Reworking a nanobody against a bacterial cupin protein

The target is a cupin domain-containing protein from bacteria, and the chain used here may be only one domain of it. The binder is a nanobody, a single antibody domain that usually grips its target through three loops, CDR1, CDR2 and CDR3. Substitutions were tried in turn, each on the best design so far, called the parent sequence. The structures and outcomes were all computed by a prediction model, not measured, and real binding may differ.

Target sequence: MGSSLERIISTGQTTPAGEWYDQDTDEWVILLQGEAEISYADGSTIKLGKGDYVFIPAHQKHRIEYTTSEPACLWLAVHVNKGNPERN

Starting nanobody: QVQLVESGGGSVQAGGSLRLSCAASGSISDFELMAWFRQAPGKGREGVAVIFLETLYADAVKGRFTISQDNAKNTLYLQMNSLKPEDTAMYYCAAADSLETGNPFTSEEGIQYWGQGTQVTVSS

Here is the predicted structure of the unmutated complex.
């Protein structure tokens, strides 16, 4: 289906305490530069280094715990509708 | 059932060029990721060029290598220019049709299909 691509630069920003991202679309995220950490509402975390990608389904709450400023983080985010199990 | 077969490897002097091909038995447009990996003697296999969301390259090959695909021929290519002795390695075609998390440059995790490899040797 439709998709959109964003290039994002972050330089130490984190998600404010008690706040979560909760998006309507599925998302691929790849970190092209820097280091970062994402946490999920279930308490799990993933650390990202250069080249690491992750798929985040729609409405999976997540927050940015850490981003580096030297080097700055360069993100590539692609928002897509990944196929529903019922699309066959 | 997917088969990947590489060709085009060989020996070349530093500064030279080679073009690798990877013929696939199925439609390459169905993969979420296609890539070239390489393995130098005594080292792990590493990704050098990837078609995933967009075309991505390892830092060591940026500006020198170009990955491309021809869907009509079900073929993935790697154009390698300005070759250096450190590019000497076995080069593998790789593909995945389902991904979740990983790193296409530093990890074989998530790769589902591999070719047999083609040797590239660059002499100084």

Residues are numbered sequentially along each chain, not by an antibody scheme. In the modelled starting complex, the nanobody's CDR2 and CDR3 did most of the work. From CDR2, F52 and L53 lay against the target's W28, with F52 also touching Y53 and L53 touching V78, while L56 sat on L32. Two acids paired with target bases: E54 with R7, and D59 with K50. In CDR3, the backbones of E100 and G102 hydrogen-bonded to those of the target's F55 and Y53. The side chain of N103 bonded to D52 and to the backbone of K50, and L99 covered W28 and Y53. E32, in CDR1, rested on W28.

The first mutant carried L53M and L56D in CDR2 and G102Q in CDR3. Its predicted target affinity was far lower than that of the parent sequence, which stayed in place. The parent's L53 touched W28 and V78, L56 covered L32, and G102 paired with Y53's backbone. The model could not place the mutant reliably. Putting a charge in place of greasy L56 may have hurt, but the three changes can't be separated.

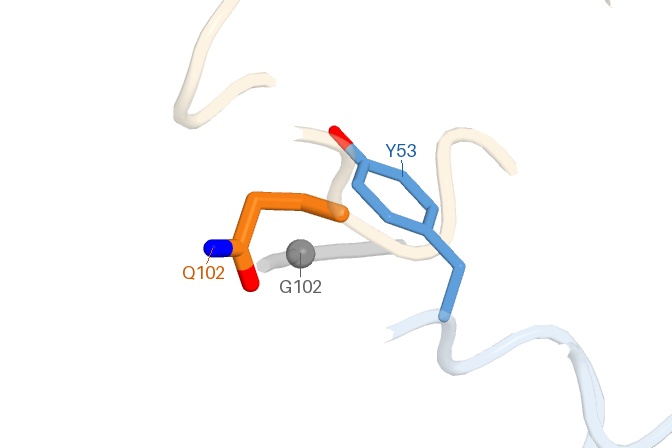
G102Q, laid onto the parent's pose near the target's Y53, with the old side chain in gray, the new one in orange and the target in blue. Each close-up shows one of several predicted models, with close polar atoms joined by dashes; the text counts only contacts that most of the models share.

Next came F52M, alone in CDR2. The substitution was predicted to be strongly unfavorable for binding, so F52 was kept. The phenylalanine had sat against the target's W28 and Y53, and with methionine no trustworthy arrangement emerged. A likely reason is that methionine has no aromatic ring to offer these two aromatic residues.

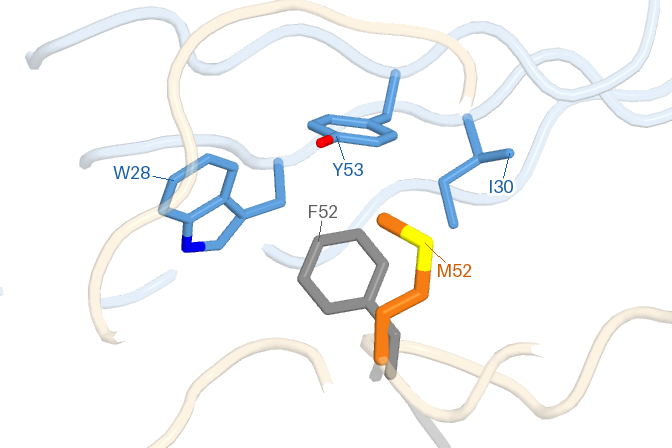
F52M beside the target's W28, I30 and Y53.

S98R and T101K, both in CDR3, were then tried together. This mutant was predicted to bind tighter than the parent sequence and became the new parent. S98 had made no steady contact; R98's side chain hydrogen-bonded to the backbone of the target's R87, though it also brought two positive charges close together. T101 had bonded to Y53's backbone and touched V54, whereas K101 lay along I46 and V54. Elsewhere, E32 gained a salt bridge with R87, L53 reached L76, and L99's backbone bonded to R87. The E32 pairing of opposite charges may have helped, but the two substitutions' shares are unknown.

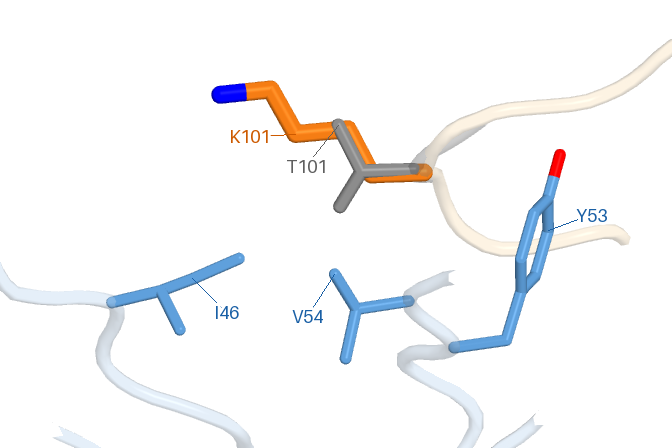
T101K beside the target's I46, Y53 and V54.

N103H, in CDR3, followed on that new parent. It appeared severely detrimental to predicted binding and was dropped. N103's side chain had bonded to D52 and to the backbone of K50 while resting on G51 and D52. Histidine is also polar but larger, so the pocket may simply suit a small polar group; the mutant's own contacts could not be read with confidence.

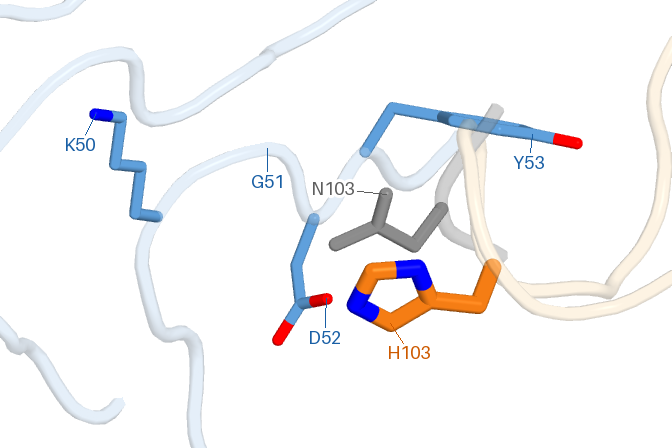
N103H, laid onto the parent's pose near the target's K50, G51, D52 and Y53.

The next mutant paired E54D in CDR2 with N103Y in CDR3. It was predicted to bind much more weakly than the parent sequence, which was retained. E54 had formed a salt bridge with R7 and touched L76. Aspartate keeps the negative charge but is shorter, while tyrosine is far bulkier than asparagine. Either might have contributed, and the model gave no dependable view of the new contacts.

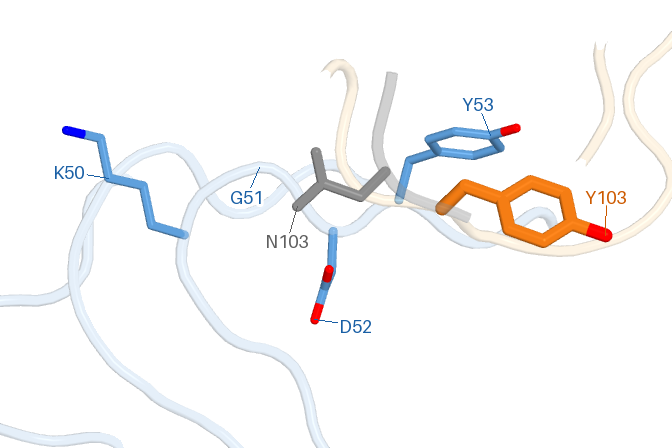
N103Y, laid onto the parent's pose near the target's K50, G51, D52 and Y53.

Then G102A was tested by itself in CDR3. Upon this substitution, the complex was predicted to form far less readily, and glycine stayed. G102's backbone had bonded to that of the target's Y53. Alanine adds only one methyl group, so the likeliest reading is that there was little room for any side chain here, although the uncertain model doesn't show a clash.

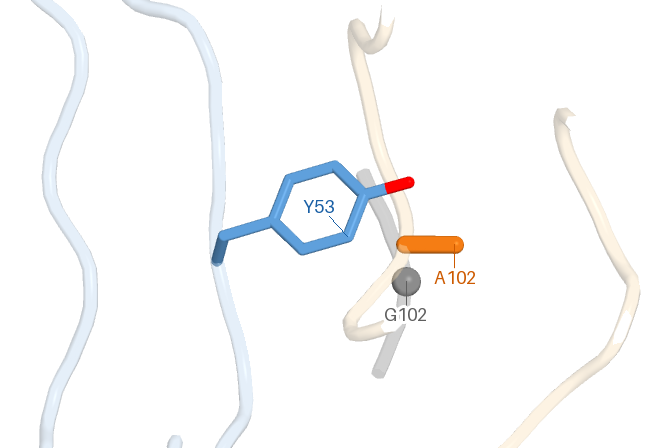
G102A, laid onto the parent's pose beside the target's Y53.

Three CDR3 substitutions came next: L99V, K101I and N103L. Predicted target affinity was far lower than the parent's, and none was carried forward. L99 had covered W28 and Y53, K101 had lain along I46 and V54, and N103 had supplied its polar contacts with K50 and D52. Leucine cannot make those side-chain hydrogen bonds, a plausible part of the loss, but the three effects remain tangled.

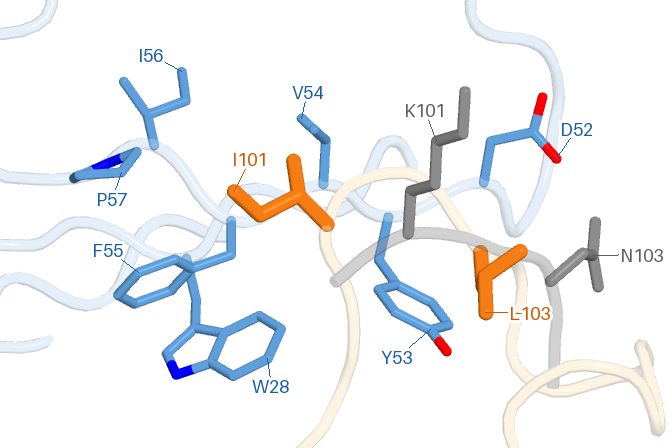
K101I and N103L, laid onto the parent's pose near target residues including D52, Y53 and V54.

A mutant with E32L in CDR1, E54N in CDR2 and R98Q in CDR3 followed. The combination was predicted to be highly unfavorable for binding, and the parent sequence held. It removed three charges at once: E32 had paired with R87, E54 with R7, and R98 had bonded to R87's backbone. Losing the two acids probably weakened the attraction to the target's arginines, though no single change can be blamed.

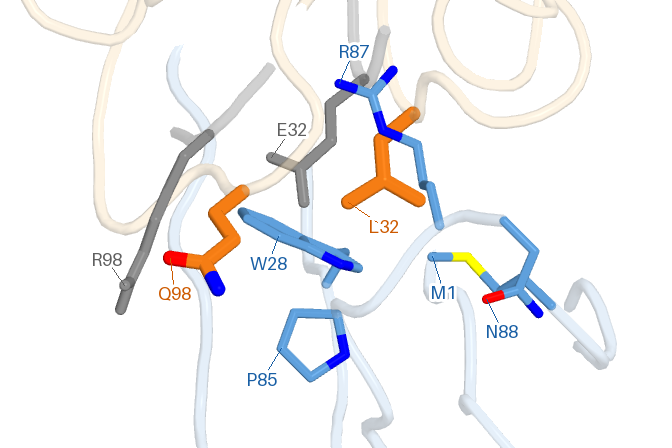
R98Q and E32L near the target's W28 and R87, with M1, P85 and N88 also drawn.

R98F and L99Y, neighbors in CDR3, were tried as a pair. The mutant was predicted to bind far more weakly than the parent sequence, so both original residues stayed. L99 had rested on W28 and Y53, with its backbone bonded to R87. Two large aromatic side chains may have been too bulky for this stretch, but the new contacts were not resolved.

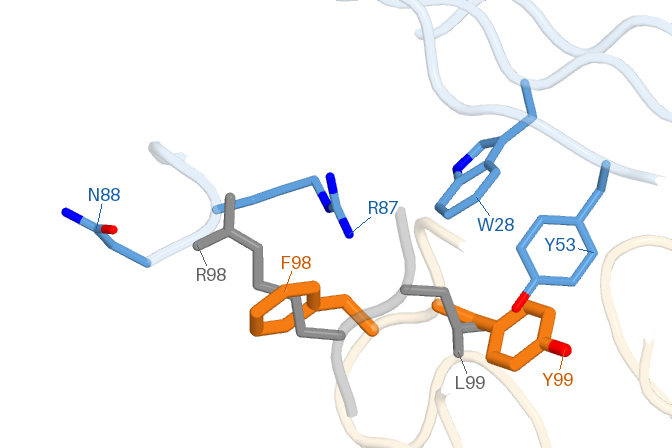
L99Y and R98F, laid onto the parent's pose near the target's W28, Y53, R87 and N88.

P104V, a lone substitution in CDR3, was next. It appeared beneficial to predicted binding and joined the parent sequence. P104 had touched only Y53. V104 reached I30, G51 and Y53, and its backbone hydrogen-bonded to that of G51. R98 lost its contacts with R87, yet the design still improved. The added greasy contact and backbone bond probably outweighed that loss.

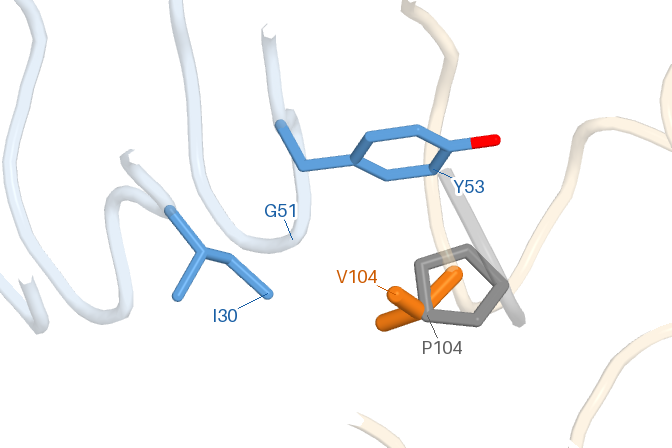
P104V beside the target's I30, G51 and Y53.

On this parent, E32Q in CDR1 was combined with L99Y and G102I in CDR3. The mutant was predicted to bind much more weakly than the parent sequence, and all three were dropped. E32 and L99 had both rested on W28, while G102 kept its backbone bond with Y53. Isoleucine is much larger than glycine, which may have disrupted that tight spot, but the other changes could also matter.

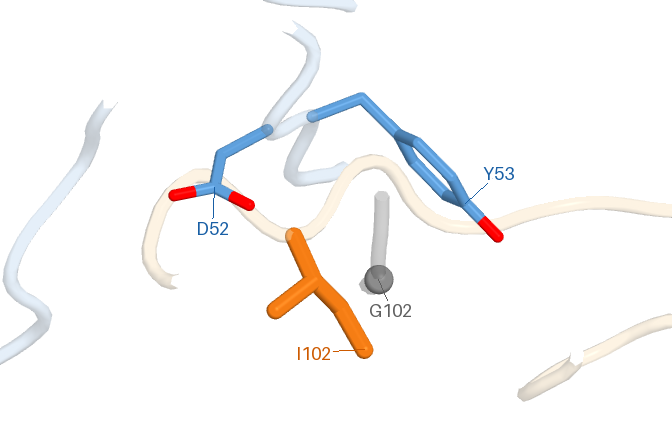
G102I, laid onto the parent's pose near the target's D52 and Y53.

M34L in CDR1 and E100I in CDR3 were then tested together. Upon these substitutions, the complex was predicted to form about as readily as before, so the parent sequence was left unchanged. Position 34 made no steady target contact before or after. I100 kept the backbone bond with F55 that E100 had made, which fits the lack of change: that bond does not rely on the side chain.

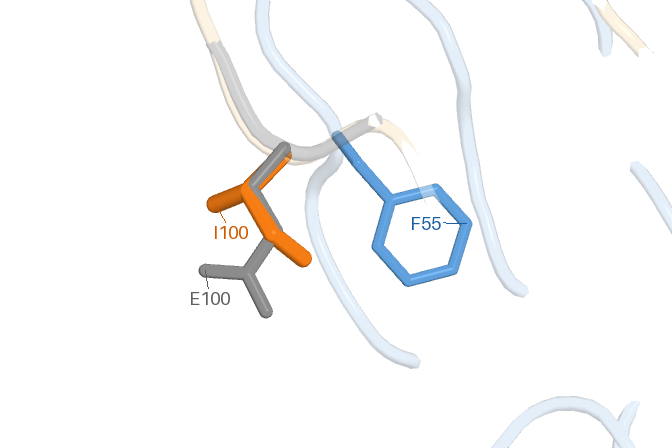
E100I beside the target's F55.

F52W returned to CDR2 as a single change. Its predicted target affinity was far lower than the parent's, and F52 remained. Here the contacts do not explain the result: tryptophan still touched W28 and Y53, and added I30. Its greater bulk may have carried a cost elsewhere, but that is only a guess.

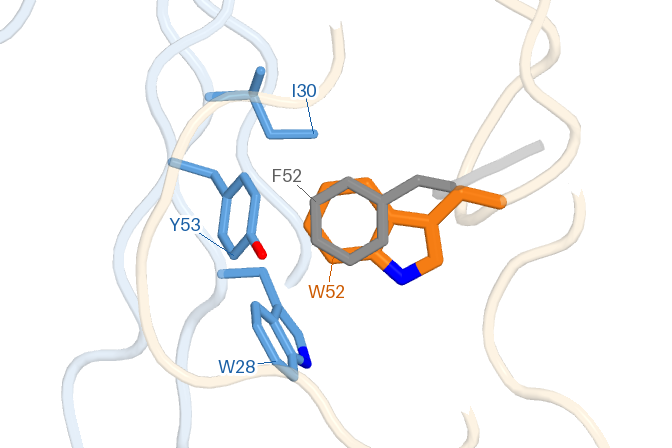
F52W beside the target's W28, I30 and Y53.

The next mutant placed two arginines in CDR3, E100R and G102R. The pair was predicted to be strongly unfavorable for binding and was not kept. Both parent residues had bonded through their backbones, E100 to F55 and G102 to Y53. A long, charged side chain in place of glycine is a likely problem, but E100R was not tested separately.

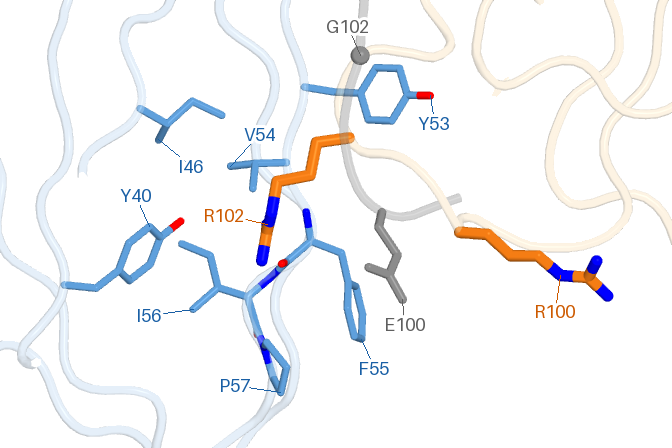
G102R and E100R, laid onto the parent's pose near target residues including Y53, V54 and F55.

E54I in CDR2 and K101Q in CDR3 were tried together. This mutant was predicted to bind about the same as the parent sequence, which was kept. I54 lost the salt bridge with R7 but still touched L76, and Q101 still lay along I46 and V54. Preserved packing may have offset the lost charge pair.

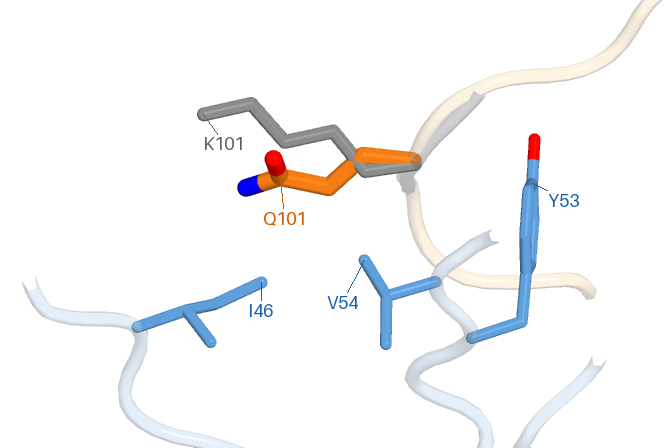
K101Q beside the target's I46, Y53 and V54.

F52Y in CDR2 was then joined by L99A and F105L in CDR3. The combination appeared severely detrimental to predicted binding, and the parent sequence stayed. F52 and L99 had both covered W28 and Y53, while F105 had touched G51. Alanine is much smaller than leucine and probably left part of that surface uncovered, though all three changes may have contributed.

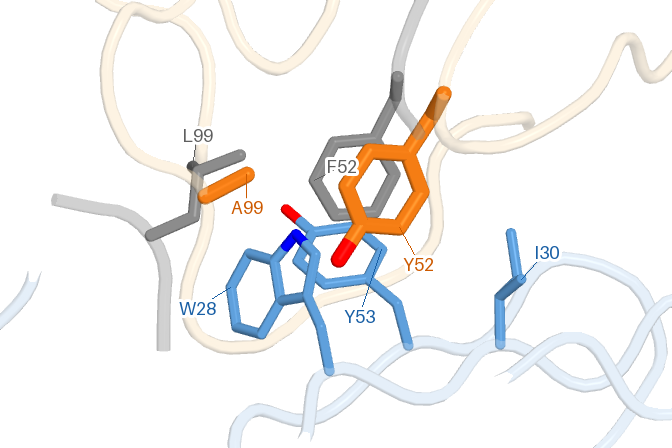
F52Y and L99A beside the target's W28, I30 and Y53.

M34L and E100I came back, now with G110P in CDR3. This mutant was predicted to bind more strongly than the parent sequence, and all three were carried forward. I100 kept its backbone bond to F55 and now touched R87, while P110 only grazed Y53. Since the first two had made no clear difference without G110P, the proline probably mattered, perhaps by stiffening the loop; its slight contact does not account for the gain.

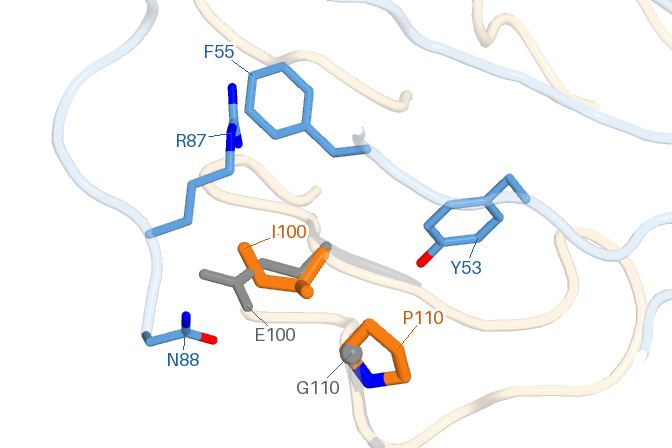
E100I and G110P near the target's Y53, F55, R87 and N88.

On that parent came F52M in CDR2 with I100L and V104N in CDR3. Upon these substitutions, the complex was predicted to form far less readily, and none was kept. F52 had touched W28, I30 and Y53, while V104 had covered I30, G51 and Y53. Swapping greasy valine for polar asparagine probably cost some of that contact, but F52M had also done badly alone.

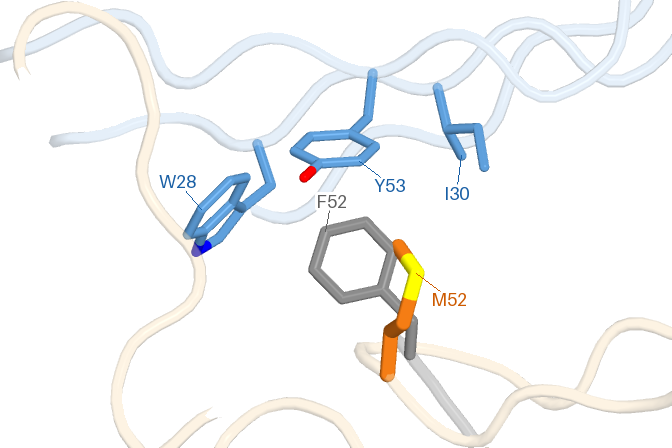
F52M, laid onto the parent's pose near the target's W28, I30 and Y53.

The best design overall was therefore the parent carrying M34L, S98R, E100I, T101K, P104V and G110P, predicted to bind far better than the starting nanobody.

Final nanobody: QVQLVESGGGSVQAGGSLRLSCAASGSISDFELLAWFRQAPGKGREGVAVIFLETLYADAVKGRFTISQDNAKNTLYLQMNSLKPEDTAMYYCAAADRLIKGNVFTSEEPIQYWGQGTQVTVSS

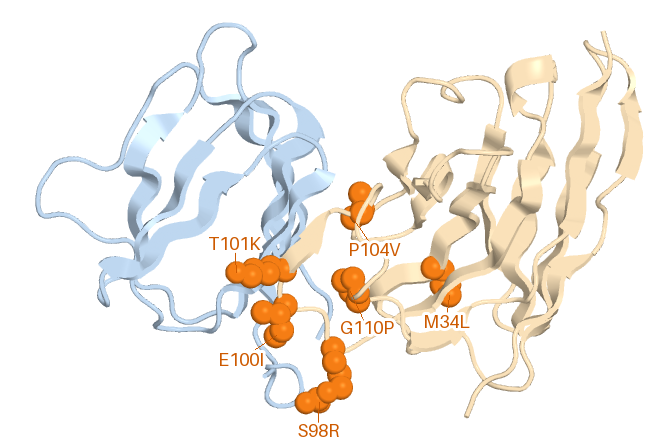
The whole final complex, target in pale blue and nanobody in pale orange, with side chains that differ from the start as orange spheres.

What this target wants, as far as the predictions go, is a greasy CDR2 and a closely fitted CDR3. They favor phenylalanine at binder position 52, against the target's W28, I30 and Y53; methionine and tryptophan each failed alone. Position 102 favors glycine, since even alanine failed, and 103 favors asparagine, whose small polar side chain serves K50 and D52. Valine at 104 suits I30, G51 and Y53 better than proline.

Other lessons are softer. Leucine at 99 looks worth keeping, but its replacements were only tested in company, as were those at 53 and 56. E32 pairs with R87 in the final model, and D59, never varied, with K50. E54's bridge to R7 seems less essential, since isoleucine was tolerated alongside K101Q. Position 101 accepted lysine or glutamine, both able to lie along I46 and V54, and 100 accepted isoleucine. R98 arrived with a gain, but its own value is unproven. Above all, the predictions advise against adding bulk at 102 or 103, or trading away the phenylalanine at 52.